# Fitting a helical minibinder to the MPN domain of Mhun_2739

The MPN domain of the UPF0758 protein Mhun_2739, from Methanospirillum hungatei JF-1, poses a problem of mixed chemistry. Its β-strands display aliphatic side chains and a tyrosine among polar and charged groups. A binder must cover the nonpolar surface while compensating any polar group that it strips of water. Here a 63-residue minibinder approaches the site with its first and third helices.

Target sequence: RITEPDHILKISEVTDLSGKSQEHFLVTTLNGASEVICTRTITMGLLNHSLVHPREVFADAITDRAAAIICIHNHPSGNPEPSSEDITVTRQLSEAGKILGISLLDHLIYTKGKVTSLRSLGYL

Starting binder: SPLPEPGSPEEVLEFIIEVLERLVRAMAEGGEEAVRREAEEFARQYPKYAPLIRALARIVIEQ

Co-folded model of the target and the binder:
């Protein structure tokens, strides 16, 4: 199926990312007793990395009356390193959390068998 | 082998990482069906974390 240039274009253009190798961004809200209130999934796709915005994340966190959030997402590519967009959103969420009193505890990146902590890497 | 119930923010992070690693092992050993079975077993043991556990299972299966 990938033996022809036309097939390569079709795969890159028509790949239905629905339920397939997509980036999923999870936001888990926690209360003051470190209990999970809610976990929400934001599917990022290939089109635009800006779907995760502090305004949207913290609107939900405020609704939950959360004390903290944890962010988790995967890289289907298998690259465990955070992208510049990952670092940017992490810093934005961290700063907004400080203002709102809703701490971002960590941002975890999952790749095949490996978990990367942005806190351990110094981005929080 | 049982996971401690988290009592602190750091313990929640450790719980997430451990659940994720166990689900990845289940995927390698028995595929999607093994992941779903393991996730539901975790969800039963830790009902407060069931939505999180199911979301983690979805990531493992859909990767």
């Amino acid at each position: 199926r990938i033996t022809e240039p036309d097939h390569i274009l079709k795969i890159s253009e028509v790949t239905d990312l629905s339920g397939k190798s997509q980036e999923h961004f999870l936001v888990t809200t926690l209360n003051g007793a470190s209990e999970v209130i809610c976990t929400r999934t934001i599917t990022m796709g290939l089109l635009n990395h800006s779907l995760v915005h502090p305004r949207e994340v913290f609107a939900d966190a405020i609704t939950d009356r959360a004390a903290a959030i944890i962010c988790i997402h995967n890289h289907p590519s298998g690259n465990p390193e955070p992208s510049s967009e990952d670092i940017t959103v992490t810093r934005q969420l961290s700063e907004a959390g400080k203002i709102l009193g809703i701490s971002l505890l960590d941002h975890l990146i999952y790749t095949k068998g490996k978990v990367t902590s942005l806190r351990s890497l110094g981005y929080l | 082998s049982p996971l401690p119930e988290p009592g602190s923010p750091e313990e929640v992070l450790e719980f997430i990482i451990e659940v994720l690693e166990r689900l990845v092992r289940a995927m390698a050993e028995g595929g999607e069906e093994a992941v779903r079975r393991e996730a539901e077993e975790f969800a039963r043991q830790y009902p407060k974390y069931a939505p999180l556990i199911r979301a983690l299972a979805r990531i493992v299966i859909e990767q």

Every structure and every effect on binding described here is computed by a predictive model, not measured. Each mutant is made from and compared with the incumbent, the best design so far.

## 1. L13Y/V24Y

Both replacements lie in the binder's first helix, where Leu13 rests on target Ile70 and Asp106, and Val24 on target Tyr110 and Gly113. The pair is predicted to diminish binding and is set aside. No reliable bound structure emerges. One or both aromatic rings may be too bulky for their sites.

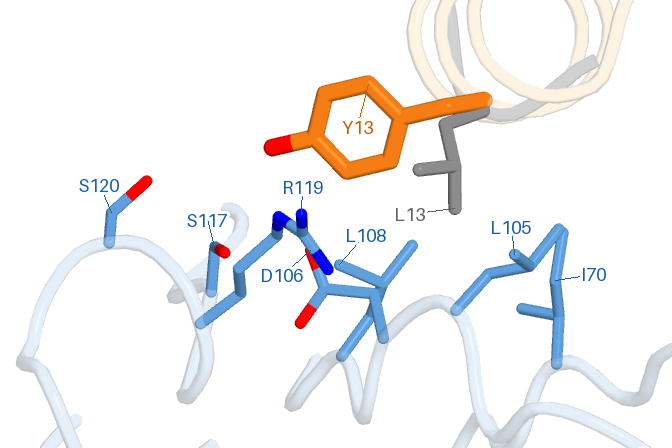
L13Y near target Ile70, Asp106 and Arg119, with the old side chain gray, the new one orange and target residues blue. Here and below, any dashes link polar atoms that lie close in one sampled model; the discussion ignores those that don't recur across predictions.

## 2. L13F/A55T

Phenylalanine replaces binder Leu13 over target Ile70 and Asp106, while threonine replaces Ala55, which grazes target Leu26 and Thr39 from the third helix. Predicted binding is greatly diminished, so the incumbent stays. The mutant cannot be placed with confidence. A ring at position 13 is again suspect, although Thr55 could also be responsible.

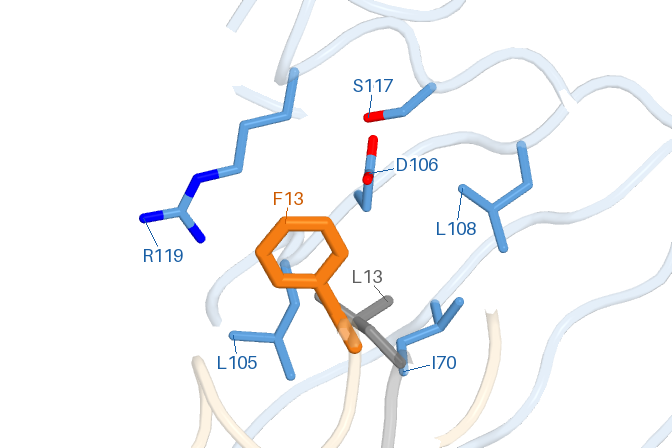
L13F beside target Ile70, Leu105 and Asp106.

## 3. L20D/Q63V

Binder Leu20, in the first helix, lies against target Tyr110 and Val115. The terminal Gln63 touches the same tyrosine and hydrogen-bonds to the backbone of target His75. Replacing both is predicted to diminish binding sharply, and the mutant is dropped. Its placement is uncertain, but burying a carboxylate where leucine sat would probably be costly.

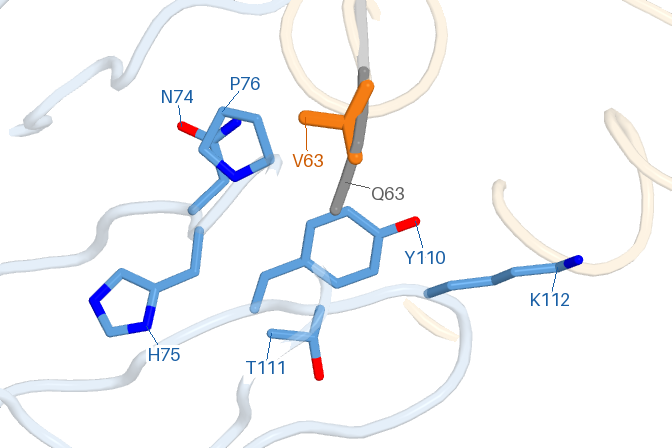
Q63V, overlaid on the incumbent's pose, near target Asn74, His75 and Tyr110.

## 4. E62Q/Q63I

At the binder's C-terminus, Glu62 hydrogen-bonds to target His24, while Gln63 engages target His75 and Tyr110. These replacements are predicted to boost binding, and the mutant becomes the incumbent.

Gln62 only brushes target Ser12 and His24, and Ile63 finds no lasting partner. Elsewhere, binder Ile17, Glu21 and Val24 gain contacts with target Leu108, Val115 and Lys114, respectively. Binder Ile16 leaves target Ile70 and Ile72, and binder Arg58 loses its hydrogen bond to target Thr41. The benefit may come from a reseating of the first helix, since the local contacts do not explain it.

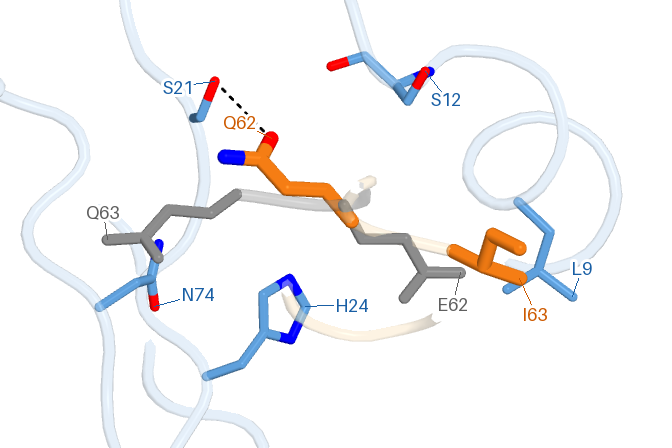
E62Q/Q63I near target Ser12, His24 and Asn74, with the previous binder overlaid on the new pose.

## 5. I59M

In the binder's third helix, Ile59 contacts target Leu26 and Tyr110, and its backbone hydrogen-bonds to that tyrosine. Methionine here is predicted to diminish binding and is not kept. It preserves these interactions and also reaches target His24 and Ile72, so wider contact need not mean a better fit. The longer chain may crowd the site or lose too much freedom on binding.

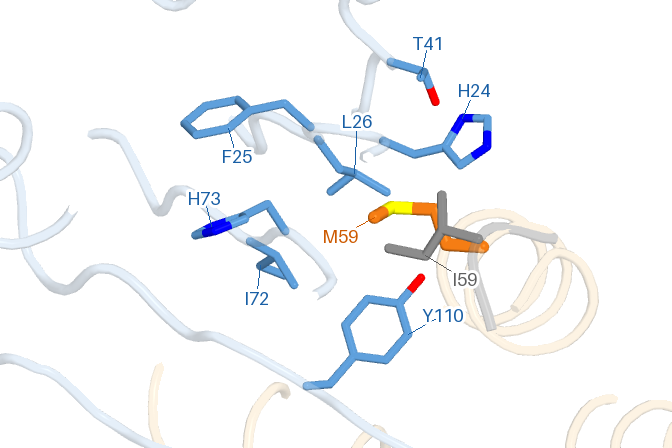
I59M among target His24, Leu26, Ile72 and Tyr110.

## 6. I59A

The same binder isoleucine, set against target Leu26 and Tyr110, is now cut back to a methyl group. A large boost in binding is predicted, and Ala59 is carried forward. Alanine still touches Leu26 and keeps the backbone hydrogen bond, giving up only the packing against Tyr110. Taken with the methionine result, this suggests that a small side chain lets the helix settle more comfortably on the sheet.

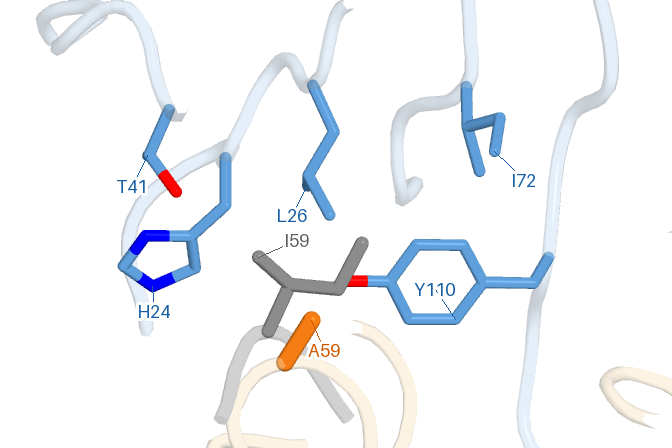
I59A facing target Leu26, Ile72 and Tyr110.

## 7. L52E/A55R

Binder Leu52 and Ala55, a turn apart in the third helix, both lean on target Thr39. The mutant is predicted to diminish binding greatly, leaving the incumbent in place. Glu52 now meets target Ile99 and Arg55 skims target Glu95, away from the original site. Two long, charged side chains probably cannot be accommodated around Thr39.

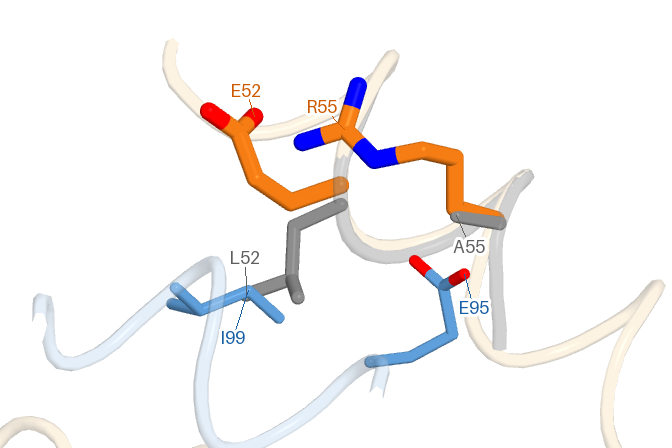
L52E/A55R near target Glu95 and Ile99, with the incumbent overlaid on the new pose.

## 8. L20E/A28T

Along the binder's first helix, Leu20 covers target Tyr110 and Val115, and Ala28 meets target Lys112. Binding is predicted to diminish steeply, and neither replacement is retained. The model finds no dependable arrangement. As with aspartate, an acid at position 20 seems ill suited to a nonpolar patch, though the effect of Thr28 cannot be separated.

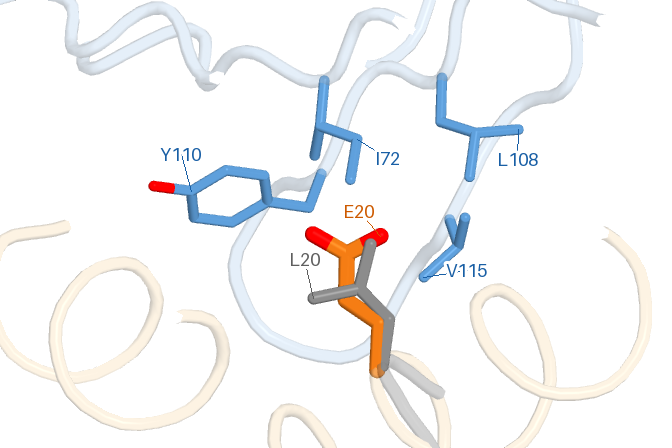
L20E, overlaid on the incumbent's pose, among target Leu108, Tyr110 and Val115.

## 9. L13Q/V24I

Binder Leu13 contacts target Ile70 and Asp106. Binder Val24 nestles against target Tyr110, Gly113 and Lys114, sharing a main-chain hydrogen bond with the glycine. The replacements are predicted to diminish binding severely and are discarded.

Gln13 hydrogen-bonds to Asp106 but loses Ile70, while Ile24 touches target Tyr110 and Lys112 without the main-chain bond. Binder Ala28 and Val60 also lose their contacts. The extra carbon at position 24 may hold the helix off the target's loop, although Gln13 may contribute to the loss.

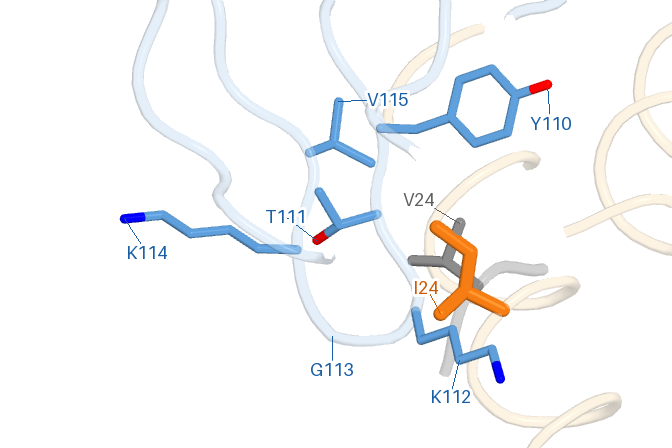
V24I beside target Tyr110, Lys112 and Gly113.

## 10. L20V/A59L

This mutant shortens binder Leu20, over target Tyr110 and Val115, and enlarges binder Ala59, over target Leu26. It is predicted to diminish binding strongly, so the incumbent stands.

Val20 keeps both partners, and Leu59 reaches target Leu26, Asn74 and Tyr110, but its backbone bond to the tyrosine disappears. The binder shifts, pulling its Ile17 and Glu21 off target Leu108 and Val115. Crowding at position 59 would fit the earlier single replacements, though valine may also fill its site less well.

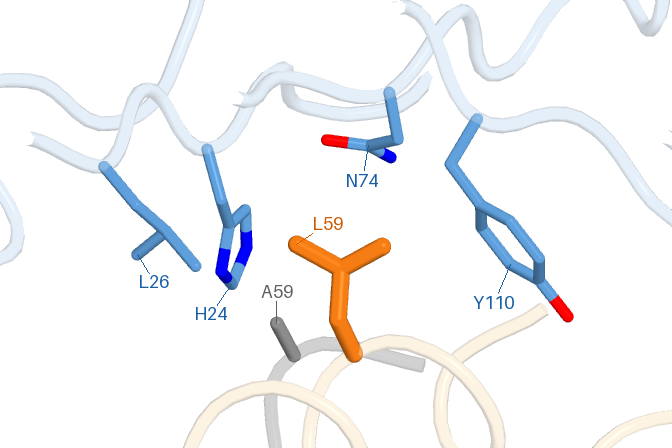
A59L among target His24, Leu26, Asn74 and Tyr110.

## 11. I17L/V24Y

In the first helix, binder Ile17 touches target Leu108, and binder Val24 adjoins target Tyr110, Gly113 and Lys114. The prediction is for greatly diminished binding, and the mutant is passed over. No trustworthy pose is found, as with the earlier Tyr24 mutant. The ring plausibly overfills the space by the loop, but altered branching at position 17 could matter too.

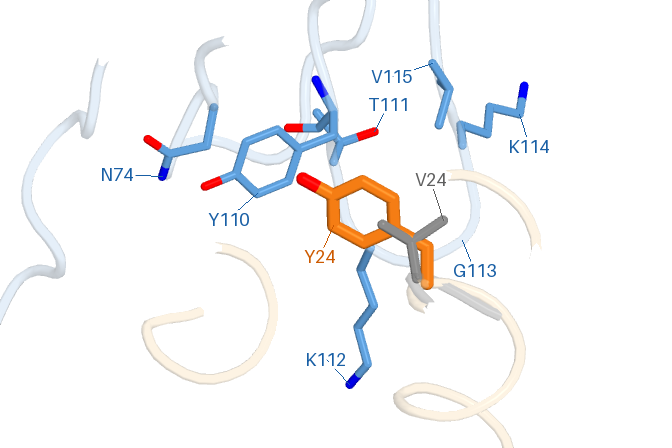
V24Y, overlaid on the incumbent's pose, near target Tyr110, Gly113 and Lys114.

## 12. L13M/E21V

Binder Leu13 sits on target Ile70 and Asp106, and Glu21, two turns along, on target Val115. Together the replacements are predicted to diminish binding by a wide margin, and the incumbent remains. Val21 still touches Val115, whereas Met13 leaves Ile70 to lie against target Leu105, Asp106 and Arg119. Uncovering Ile70 or removing the glutamate's charge may be costly, but the contacts do not settle the cause.

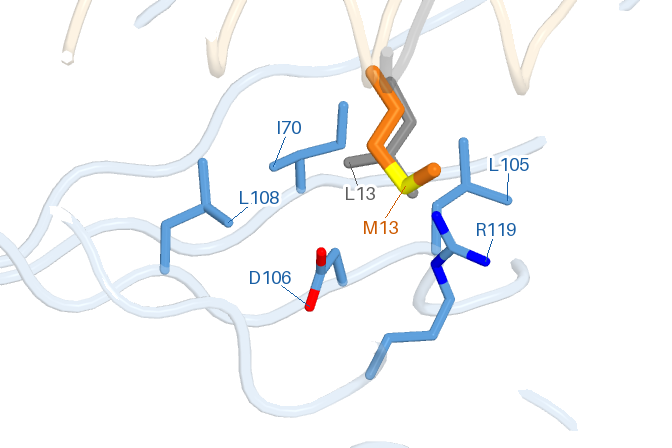
L13M near target Ile70, Leu105, Asp106 and Arg119.

## 13. S8Y/K48H

Two binder loop residues, Ser8 and Lys48, make glancing contact with target Ser34 and Glu35, respectively. Predicted binding is essentially unchanged, and the incumbent is kept. Tyr8 merely brushes Ser34, and His48 has no consistent partner. Both positions probably lie too near the rim to contribute much.

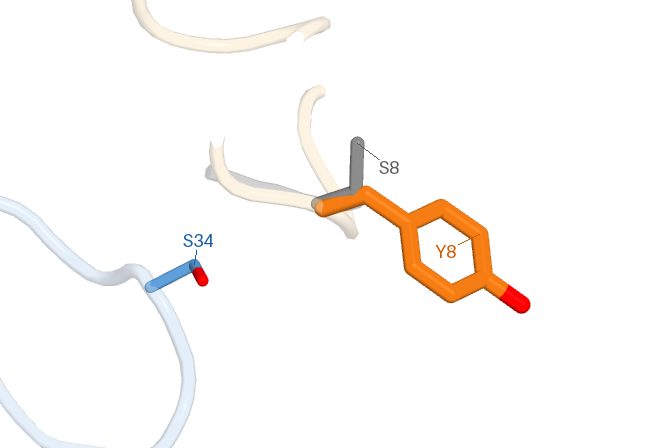
S8Y beside target Ser34.

## 14. L13R/V24T

Arginine replaces binder Leu13 at target Ile70 and Asp106, and threonine replaces binder Val24 at target Tyr110, Gly113 and Lys114. The mutant is predicted to bind about as well as the incumbent and does not displace it.

Arg13 forms a salt bridge with Asp106 and hydrogen bonds to target Ser117 and Ser120. It also approaches the like charge of target Arg119, which now pairs with binder Glu10. These polar gains may offset that repulsion and the loss of Ile70. Thr24, close to valine in shape, preserves the main-chain bond to Gly113.

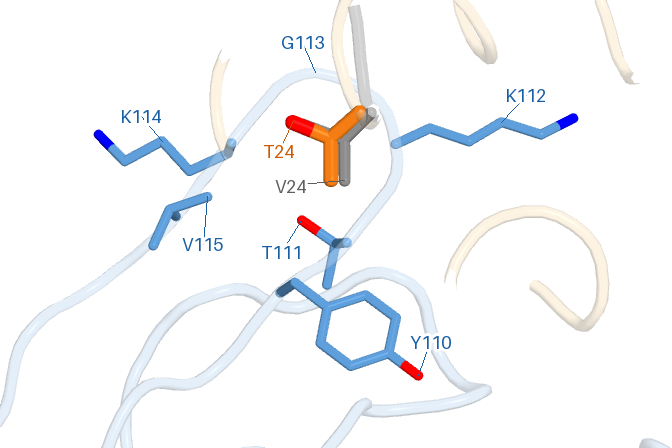
V24T next to target Tyr110, Gly113 and Val115.

## 15. I17V/L20A

Two neighbors on the binder's first helix are shortened: Ile17, on target Leu108, and Leu20, on target Tyr110 and Val115. This is predicted to diminish binding drastically, and neither replacement is adopted. The complex has no well-defined geometry. The smaller side chains probably bury too little nonpolar surface to anchor the helix.

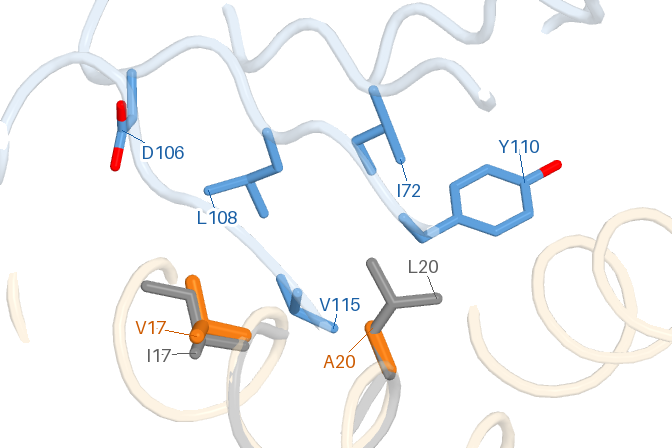
I17V/L20A, overlaid on the incumbent's pose, facing target Leu108, Tyr110 and Val115.

## 16. P9Q/I63Q

Binder Pro9 opens the first helix against target Ser34 and Leu105. In the incumbent, Ile63 now lies along target Tyr110, Thr111 and Lys112. Glutamine at both positions is predicted to boost binding, and both replacements are kept.

Gln9 retains Leu105 and makes a backbone hydrogen bond to Ser34, perhaps using the amide hydrogen that proline lacks. Gln63, the starting residue restored, rests on target Asn74 and Tyr110. Either replacement could supply the gain.

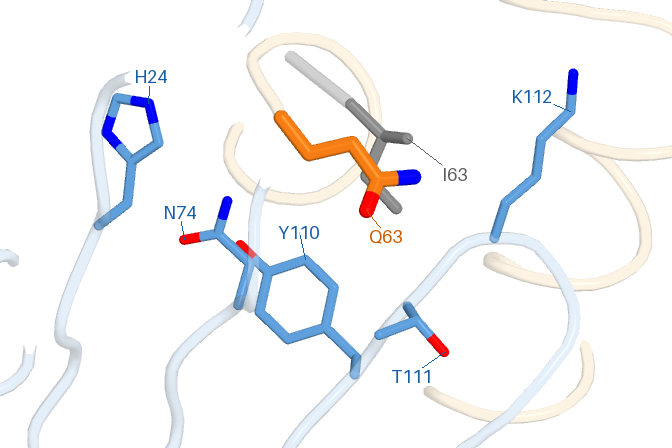
I63Q near target Asn74, Tyr110 and Lys112.

## What the target asks of a binder

Mutant 16 is the best design overall. It differs from the start by P9Q/I59A/E62Q and is predicted to bind far better, with a confidently modelled interface.

Final binder: SPLPEPGSQEEVLEFIIEVLERLVRAMAEGGEEAVRREAEEFARQYPKYAPLIRALARAVIQQ

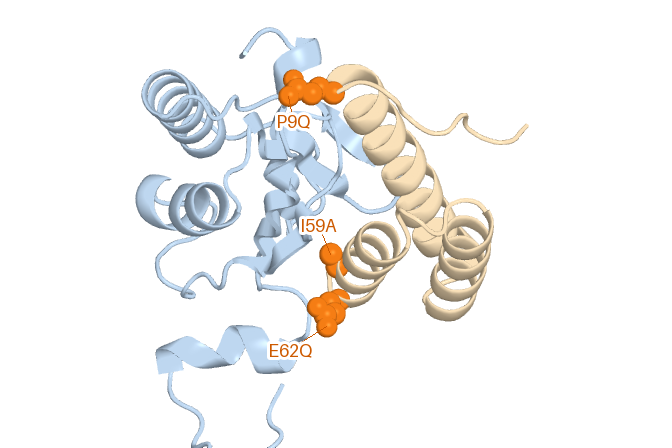
The final complex, with the target pale blue, the binder pale orange and side chains that differ from the start as orange spheres.

The predictions favor an aliphatic ridge on the binder's first helix: Leu13 on target Ile70, Ile17 on target Leu108, and Leu20 across target Tyr110 and Val115. Binder position 24 appears to need a valine-sized residue that permits the main-chain bond to target Gly113. Arginine at 13, paired with target Asp106, is tolerated alongside threonine at 24, but the pair brings no predicted advantage.

On the third helix, the clearest predicted preference is for alanine at 59, touching target Leu26 while its backbone bonds to target Tyr110. Binder Leu52 and Ala55 provide uncharged cover for target Thr39.

The predictions disfavor bulk at binder position 59. On the less direct evidence of paired replacements, they also disfavor aromatic rings at 13 or 24, glutamine or methionine at 13, isoleucine at 24, acidic or shortened side chains at 20, and charges at 52 and 55. At this site, a side chain's fit appears to matter more than how many target residues it reaches.